# Shaping a minibinder against the CapF C-terminal domain

Let's start with a glutamate. It is the second-to-last residue of our target, with its negative charge set between a tyrosine and a phenylalanine. The target is an archaeal protein containing a capsular polysaccharide assembling protein CapF C-terminal domain, and facing it is a 94-residue minibinder. Every structure and change in binding here comes from computer prediction, with nothing measured at the bench.

The target: MMYKKLSRKKHIREDGWLSELVSMNYDDEPFNCVHSYLVSIEADKTRAKHYHNKKEEWLCICSGKIELILEDITTNKRKTLILNSNSENYDIIYIPPGVAHAVKNISGNKASAVIFSKPPEDTDDTFGYEF

The starting binder: NLTYEEFKKTDLYKAVRKKTSNLVQHYKGKLTVEELEVEFLKSMRKFFKDNGLTEKEFNEYKELMKKGFIEFAKKFLEEYKTGKGRLTEDDRYI

A model of the two together, with the target as the first chain:
């Protein structure tokens, strides 16, 4: 398994939109994360380019449009996903351990995302990856 | 019977480079070339199997791949030790 899409209803109005992220409305057992952070990505920049042995991550786009490149470090099987904050649908992307990932901002403006993760941060659990 | 120069033009050579780079990073520059070679050969054997290639085909390319691996491993280990391939604290995040 290289990833899971966790679909959320996107509530769109004239004043904006919202989607629920962590909610028992969608999962019998919502993802139980102990770490989260915001990231801003400048136009045409790529972040991450790494994988973890333990860390599980939930990638939640907030603004812009990003290209998420995923590669299984064992098989080298590759998948590319497009996440667009202006889409009518909203998907959270779960990224398991052993899957290298790179996030490229492919919008003309800044992009942003919230990432949830577990277990607690381990400074030795990140490994650079050449795609 | 490819020459080494012909091998360097192949997609397999690119795969050897990529795998070697990622092994150096996986072990955080702590393994010797000799230790990395053991892991490299295990990984390339699996790569051949996963792409539908035979043990005979693996053995046909084994020495060319080892030569490429040794050149890349020396380069990437040196780069890693000078900090050129190391992650900073911020690189642990997306």
């Amino acid at each position: 398994m290289m990833y899971k899409k966790l679909s959320r209803k996107k509530h769109i109005r004239e004043d904006g939109w919202l989607s629920e992220l962590v909610s028992m409305n969608y999962d019998d057992e919502p993802f139980n994360c102990v770490h989260s952070y915001l990231v801003s990505i400048e136009a045409d920049k790529t972040r991450a380019k790494h994988y973890h042995n333990k860390k599980e991550e939930w990638l939640c786009i907030c603004s812009g449009k990003i290209e998420l490149i995923l590669e299984d470090i064992t098989t080298n099987k590759r998948k590319t996903l497009i996440l667009n904050s202006n889409s009518e649908n909203y998907d959270i992307i779960y990224i398991p351990p052993g899957v290298a990932h790179a996030v490229k901002n492919i919008s003309g403006n800044k992009a942003s995302a919230v990432i949830f993760s577990k277990p607690p941060e381990d400074t030795d659990d990140t490994f650079g990856y050449e795609f | 019977n490819l020459t080494y120069e012909e091998f360097k033009k192949t997609d397999l050579y690119k795969a050897v480079r990529k795998k070697t780079s990622n092994l150096v990073q996986h072990y955080k520059g702590k393994l010797t070339v000799e230790e990395l070679e053991v892991e490299f050969l295990k990984s390339m054997r699996k790569f051949f199997k996963d792409n539908g290639l035979t043990e005979k085909e693996f053995n046909e390319y084994k020495e060319l791949m080892k030569k490429g691996f040794i050149e890349f491993a020396k380069k990437f280990l040196e780069e890693y030790k000078t900090g050129k391939g190391r992650l900073t604290e911020d690189d642990r995040y997306i």

That glutamate is E130. The binder's second helix lies along it, the third helix sits near the target's T74 to N76, and the binder's tail reaches into the target's strands. Each step makes replacements in the best design so far and is compared with it.

## 1. K18->M, Y93->R and I94->L

Predicted binding is much weaker, and we keep the starting design. Originally, K18 forms a salt bridge with the target's E71, Y93 rests against its H35, Y37 and E121, and I94 nestles among its A48, E57, H101, V103 and I115. The variant has no reliable placement, so we cannot say which change matters.

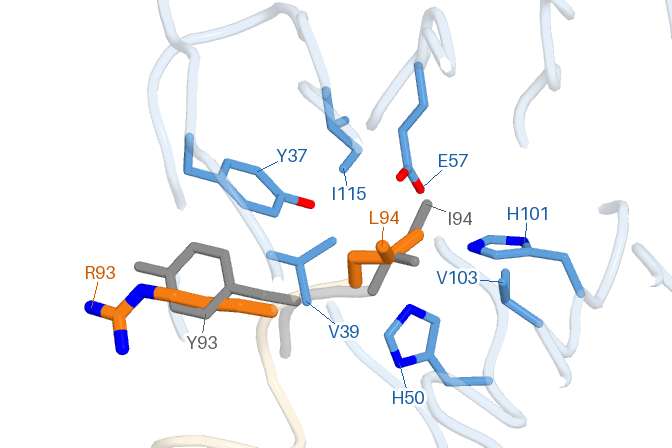
I94->L and Y93->R near the target's Y37, H101 and V103, with old side chains gray, new ones orange and target residues blue. These views use one predicted model apiece and draw its polar contacts as dashes; the discussion ignores those that don't recur across predictions.

## 2. K28->H and K46->T

This pair gives weaker predicted binding. Histidine still meets the target's F127 but loses lysine's hydrogen bond to the T126 backbone, while threonine gives up the contact with the target's T74. Both new side chains are shorter, so reach may be the problem.

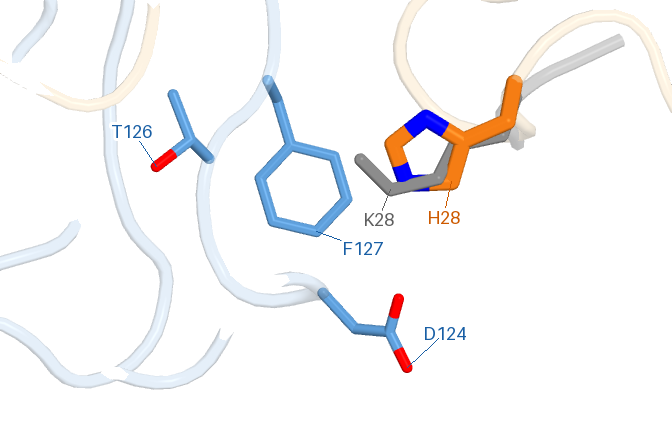
K28->H beside the target's D124, T126 and F127.

## 3. R92->L and I94->K

Binding is predicted to be much weaker, with no dependable bound arrangement. R92 normally lies against the target's T123 and T126, its backbone bonded to K55. Lysine at 94 would bring charge into a partly hydrophobic pocket, which is plausibly costly, though leucine may contribute too.

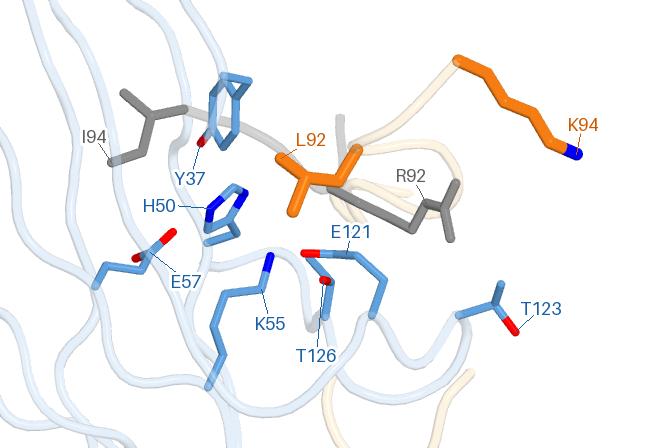
I94->K and R92->L, overlaid on the earlier design's pose, near the target's Y37, E57 and T126.

## 4. K28->R and D50->A

Here predicted binding is stronger, and both replacements go forward. Arginine, with its branched set of hydrogen-bond donors, keeps the target's T126 and F127 and adds the D124 backbone. Alanine settles against the target's T75, which aspartate only grazes. The binder's K19 also gains bonds to the target's I73 and T74 backbone. Either replacement could be responsible.

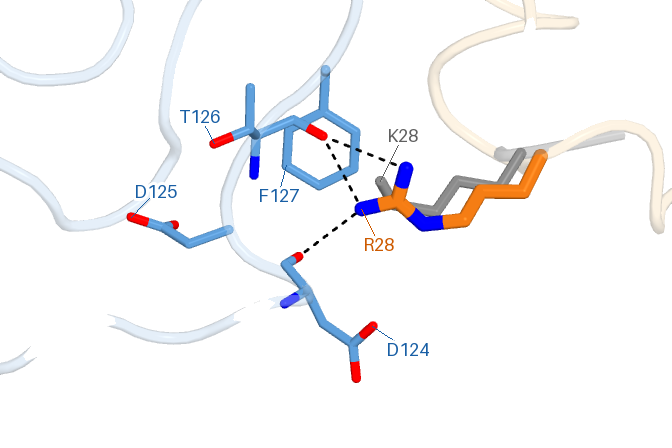
K28->R with the target's D124 to F127.

## 5. Q25->M and F69->L

The result is stronger predicted binding, so we carry both forward. Glutamine touches the target's G128; methionine also reaches Y129, and its flexible, nonpolar chain suits an aromatic neighbor. Position 69, in the fourth helix, has no lasting target contact either way. Methionine is the likelier cause, but it is not tested alone.

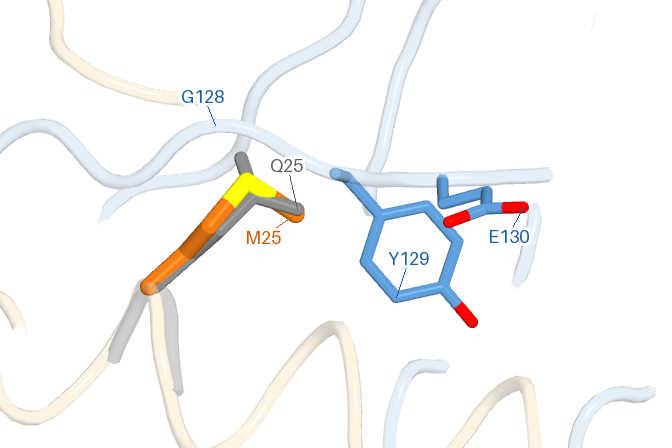
Q25->M beside the target's G128, Y129 and E130.

## 6. L87->I and D91->N

Predicted binding is essentially unchanged, and neither is kept. In the tail, isoleucine retains the target's T126 and F127 but lets go of G128. Position 91 bonds to the target's H50 through its backbone, which asparagine does just as well.

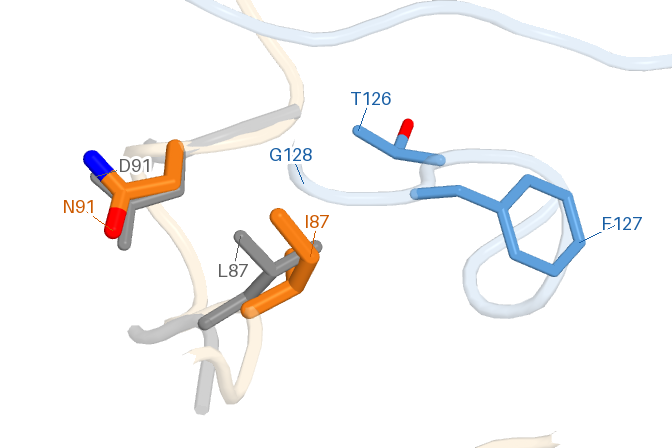
L87->I and D91->N, with the target's T126, F127 and G128.

## 7. M25->L and K46->Q

These leave predicted binding about level, and the best design so far stands. Leucine covers the target's G128 and Y129 as methionine does, while glutamine only brushes T74. The binder's R17 and S21 lose their bonds to E130, and R92 loses a salt bridge to the target's E121, so those links may be individually dispensable.

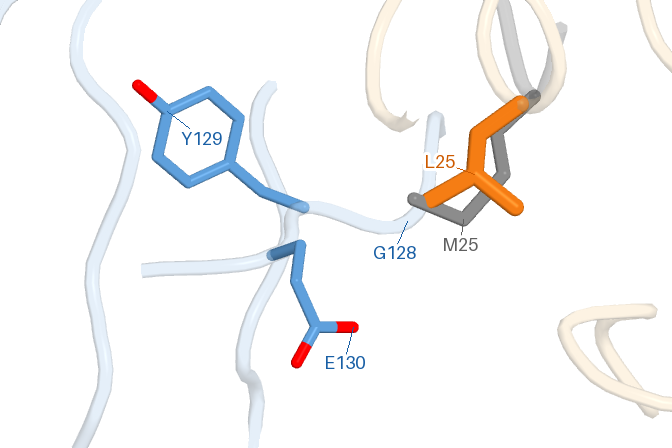
M25->L against the target's G128 and Y129.

## 8. R17->K, L87->I and R92->Y

Now we get weaker predicted binding. Lysine fails to hold arginine's salt bridge with the target's E130, and S21 loses its bond there too. Tyrosine stays against the target's T123 and T126 but drops the links to E121 and K55. Isoleucine preserves leucine's contacts, so suspicion falls on the two arginine replacements.

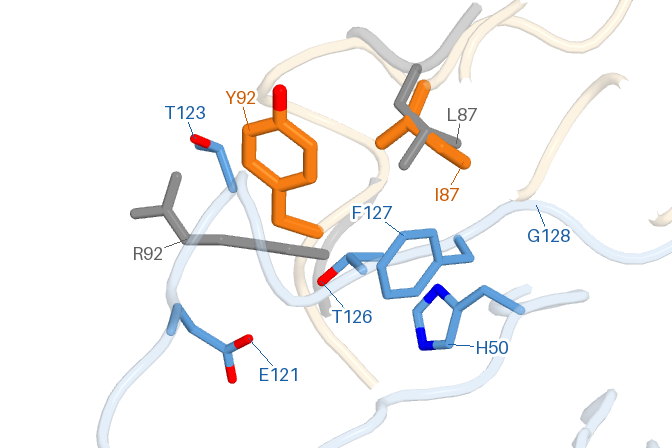
R92->Y and L87->I near the target's E121, T123, T126 and F127.

## 9. R92->K and Y93->M

With these, predicted binding is weaker. Lysine loses the target's E121 and K55, bonding through its backbone to T126 instead. Methionine only skims the target's Y37, where tyrosine rests against both H35 and Y37. Next door, I94 slips away from the target's H101 and V103, suggesting that the tail's end is unseated.

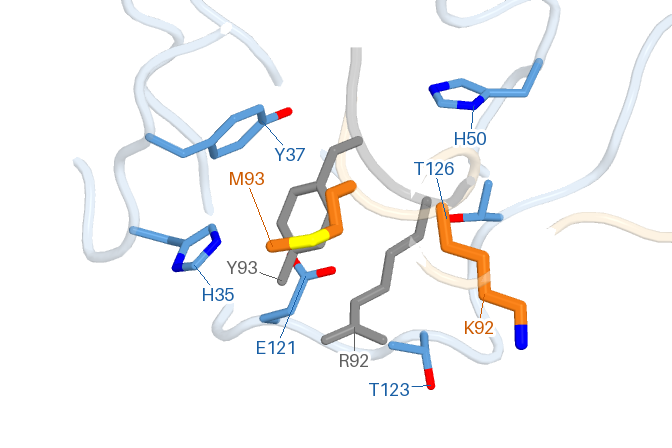
R92->K and Y93->M with the target's H35, Y37, E121 and T126.

## 10. L87->F and R92->E

Predicted binding comes out weaker. The bulkier phenylalanine loses leucine's hold on the target's T126 to G128. Glutamate replaces a salt-bridge partner of the target's E121 with a like charge, and hardly makes contact. The binder's Y93 and I94 lose contacts as well, and a new bridge from its R86 to E130 apparently cannot compensate.

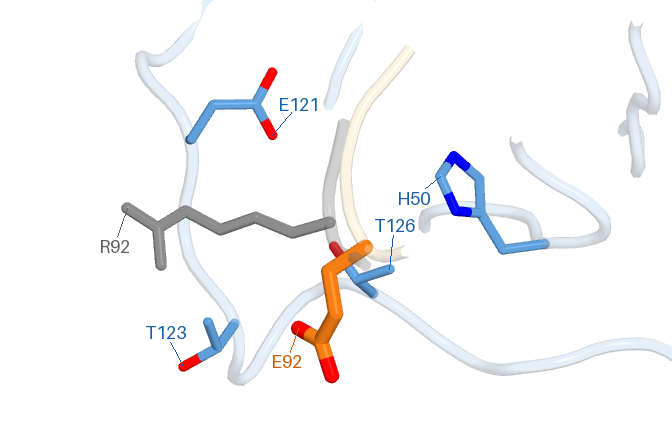
R92->E near the target's H50, E121, T123 and T126.

## 11. A15->M and F47->Y

The prediction is for stronger binding, and both are retained. Methionine in the second helix reaches the target's N76, which alanine does not. Tyrosine in the third helix stays against N76 while giving up T75, and the binder's K19 gains a hydrogen bond to N76. Surrounding that asparagine more fully may explain the gain.

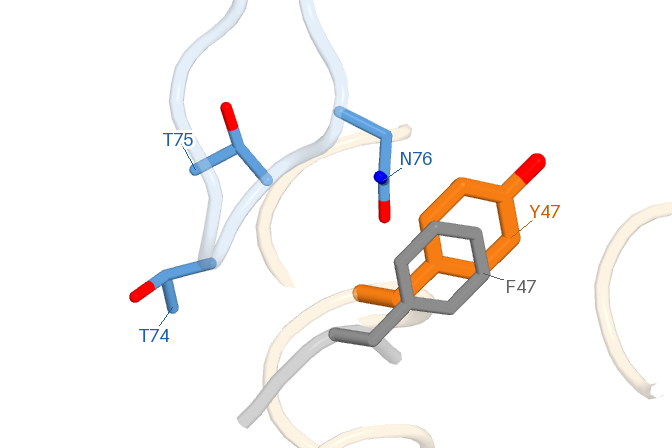
F47->Y beside the target's T74, T75 and N76.

## 12. K18->E, S43->D and R92->G

Much weaker binding is predicted, and the binder finds no trustworthy position. Glutamate would face the target's E71 with a like charge, and glycine removes the side chain that bridges to its E121. Aspartate replaces a serine that only brushes the target's T74. Together these make the binder more negative opposite an acidic site, a plausible liability.

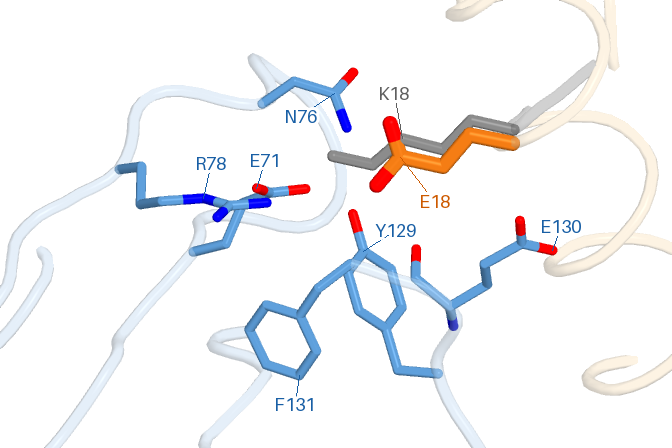
K18->E, overlaid on the earlier design's pose, near the target's E71, R78 and F131.

## 13. M15->H, K18->I and Y93->H

This combination makes predicted binding much weaker. H15 still touches the target's N76, and H93 keeps its Y37 while hydrogen bonding to H35. Isoleucine, however, loses the target's E71, Y129 and F131, touching E130 instead. That lost salt bridge is a reasonable suspect, though the binder's K19, N51 and R92 also lose bonds.

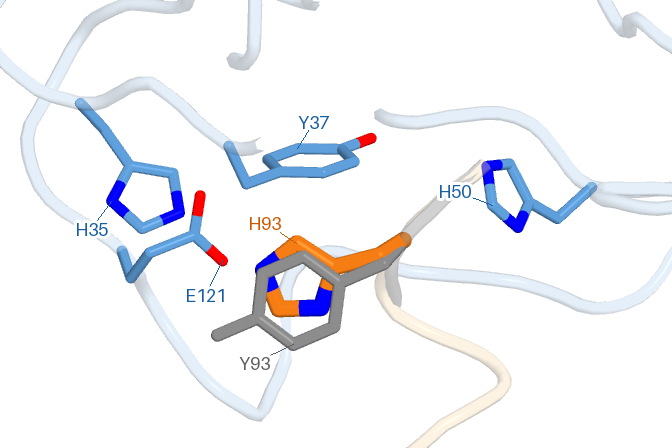
Y93->H with the target's H35, Y37 and E121.

## 14. M25->Q and R92->Y

Predicted binding turns out much weaker. Returning to glutamine gives up the target's Y129. Tyrosine lies against its E121, T123 and T126, without the salt bridge or the K55 backbone bond. These losses echo steps 5 and 8, but do not fully explain so large a drop.

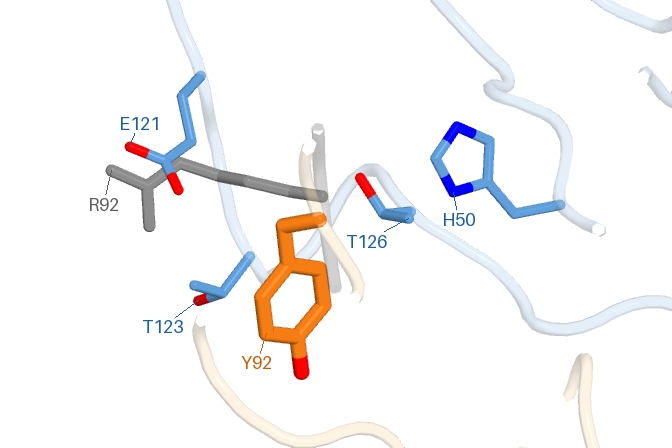
R92->Y among the target's E121, T123 and T126.

## 15. T3->S, K18->R and R92->K

We see stronger predicted binding, and all three are adopted. R18 keeps the target's E71 and F131, trading Y129 for a hydrogen bond to the E130 backbone. K92 retains the backbone bond to the target's K55 and lies against E121 and D122, with no salt bridge. The binder's R28 and E89 gain bonds to the target's T123, while position 3 stays off the interface. K92 also appears in step 9, so its effect may depend on its companions.

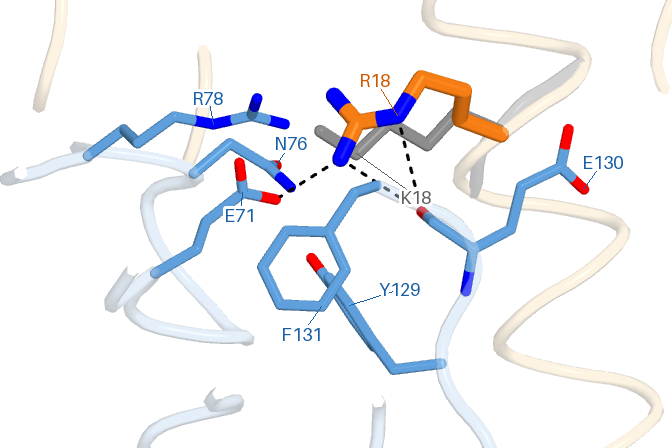
K18->R beside the target's E71, R78, E130 and F131.

## 16. R17->E and K19->F

For this pair, predicted binding is weaker. Glutamate loses the salt bridge to the target's E130, whose charge it now shares. Phenylalanine touches the target's N76 but cannot donate lysine's hydrogen bonds to I73, T74 and N76. The binder's S21, K46 and N51 lose contacts too.

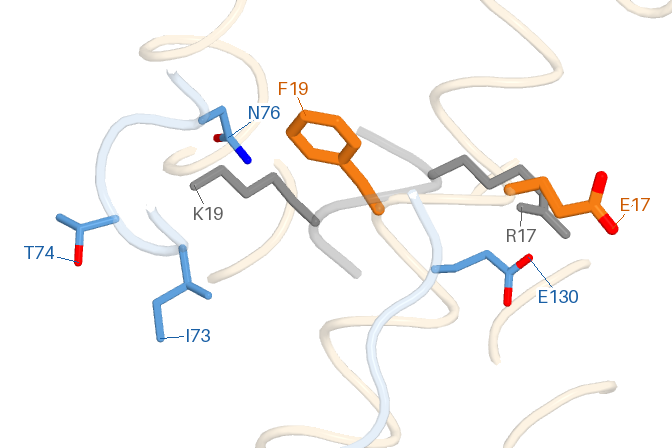
K19->F and R17->E with the target's I73, T74, N76 and E130.

## What this target wants

The best design comes from step 15 and includes the replacements from steps 4, 5 and 11. Its modelled interface is confident, and its predicted binding is much stronger than at the start.

The final binder: NLSYEEFKKTDLYKMVRRKTSNLVMHYRGKLTVEELEVEFLKSMRKYFKANGLTEKEFNEYKELMKKGLIEFAKKFLEEYKTGKGRLTEDDKYI

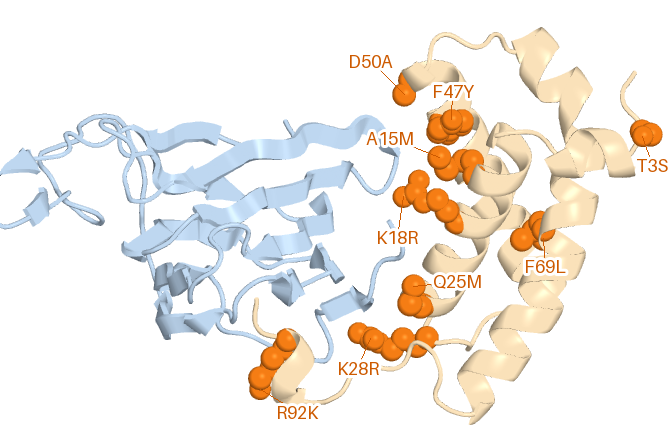
The whole final complex, target pale blue and binder pale orange, with side chains that differ from the start as orange spheres.

Along the second helix, the predictions favor positive side chains: R17 facing the target's E130, R18 facing E71, and K19 bonding to I73, T74 and N76. They favor methionine or leucine at 25 over the target's Y129, and arginine at 28 along its T123 to F127. Around the target's T75 and N76, the preferred binder set is M15, Y47 and A50.

In the tail, the predictions favor leucine or isoleucine at 87, arginine or lysine at 92, tyrosine at 93 against the target's Y37, and isoleucine at 94 in the pocket by its H101, V103 and I115.

They argue against acidic residues at binder positions 17, 18 and 92, against removing the positive charge at 18, 19 or 92, and against changing Y93 or I94. Since replacements always come in groups, each of these preferences remains an inference.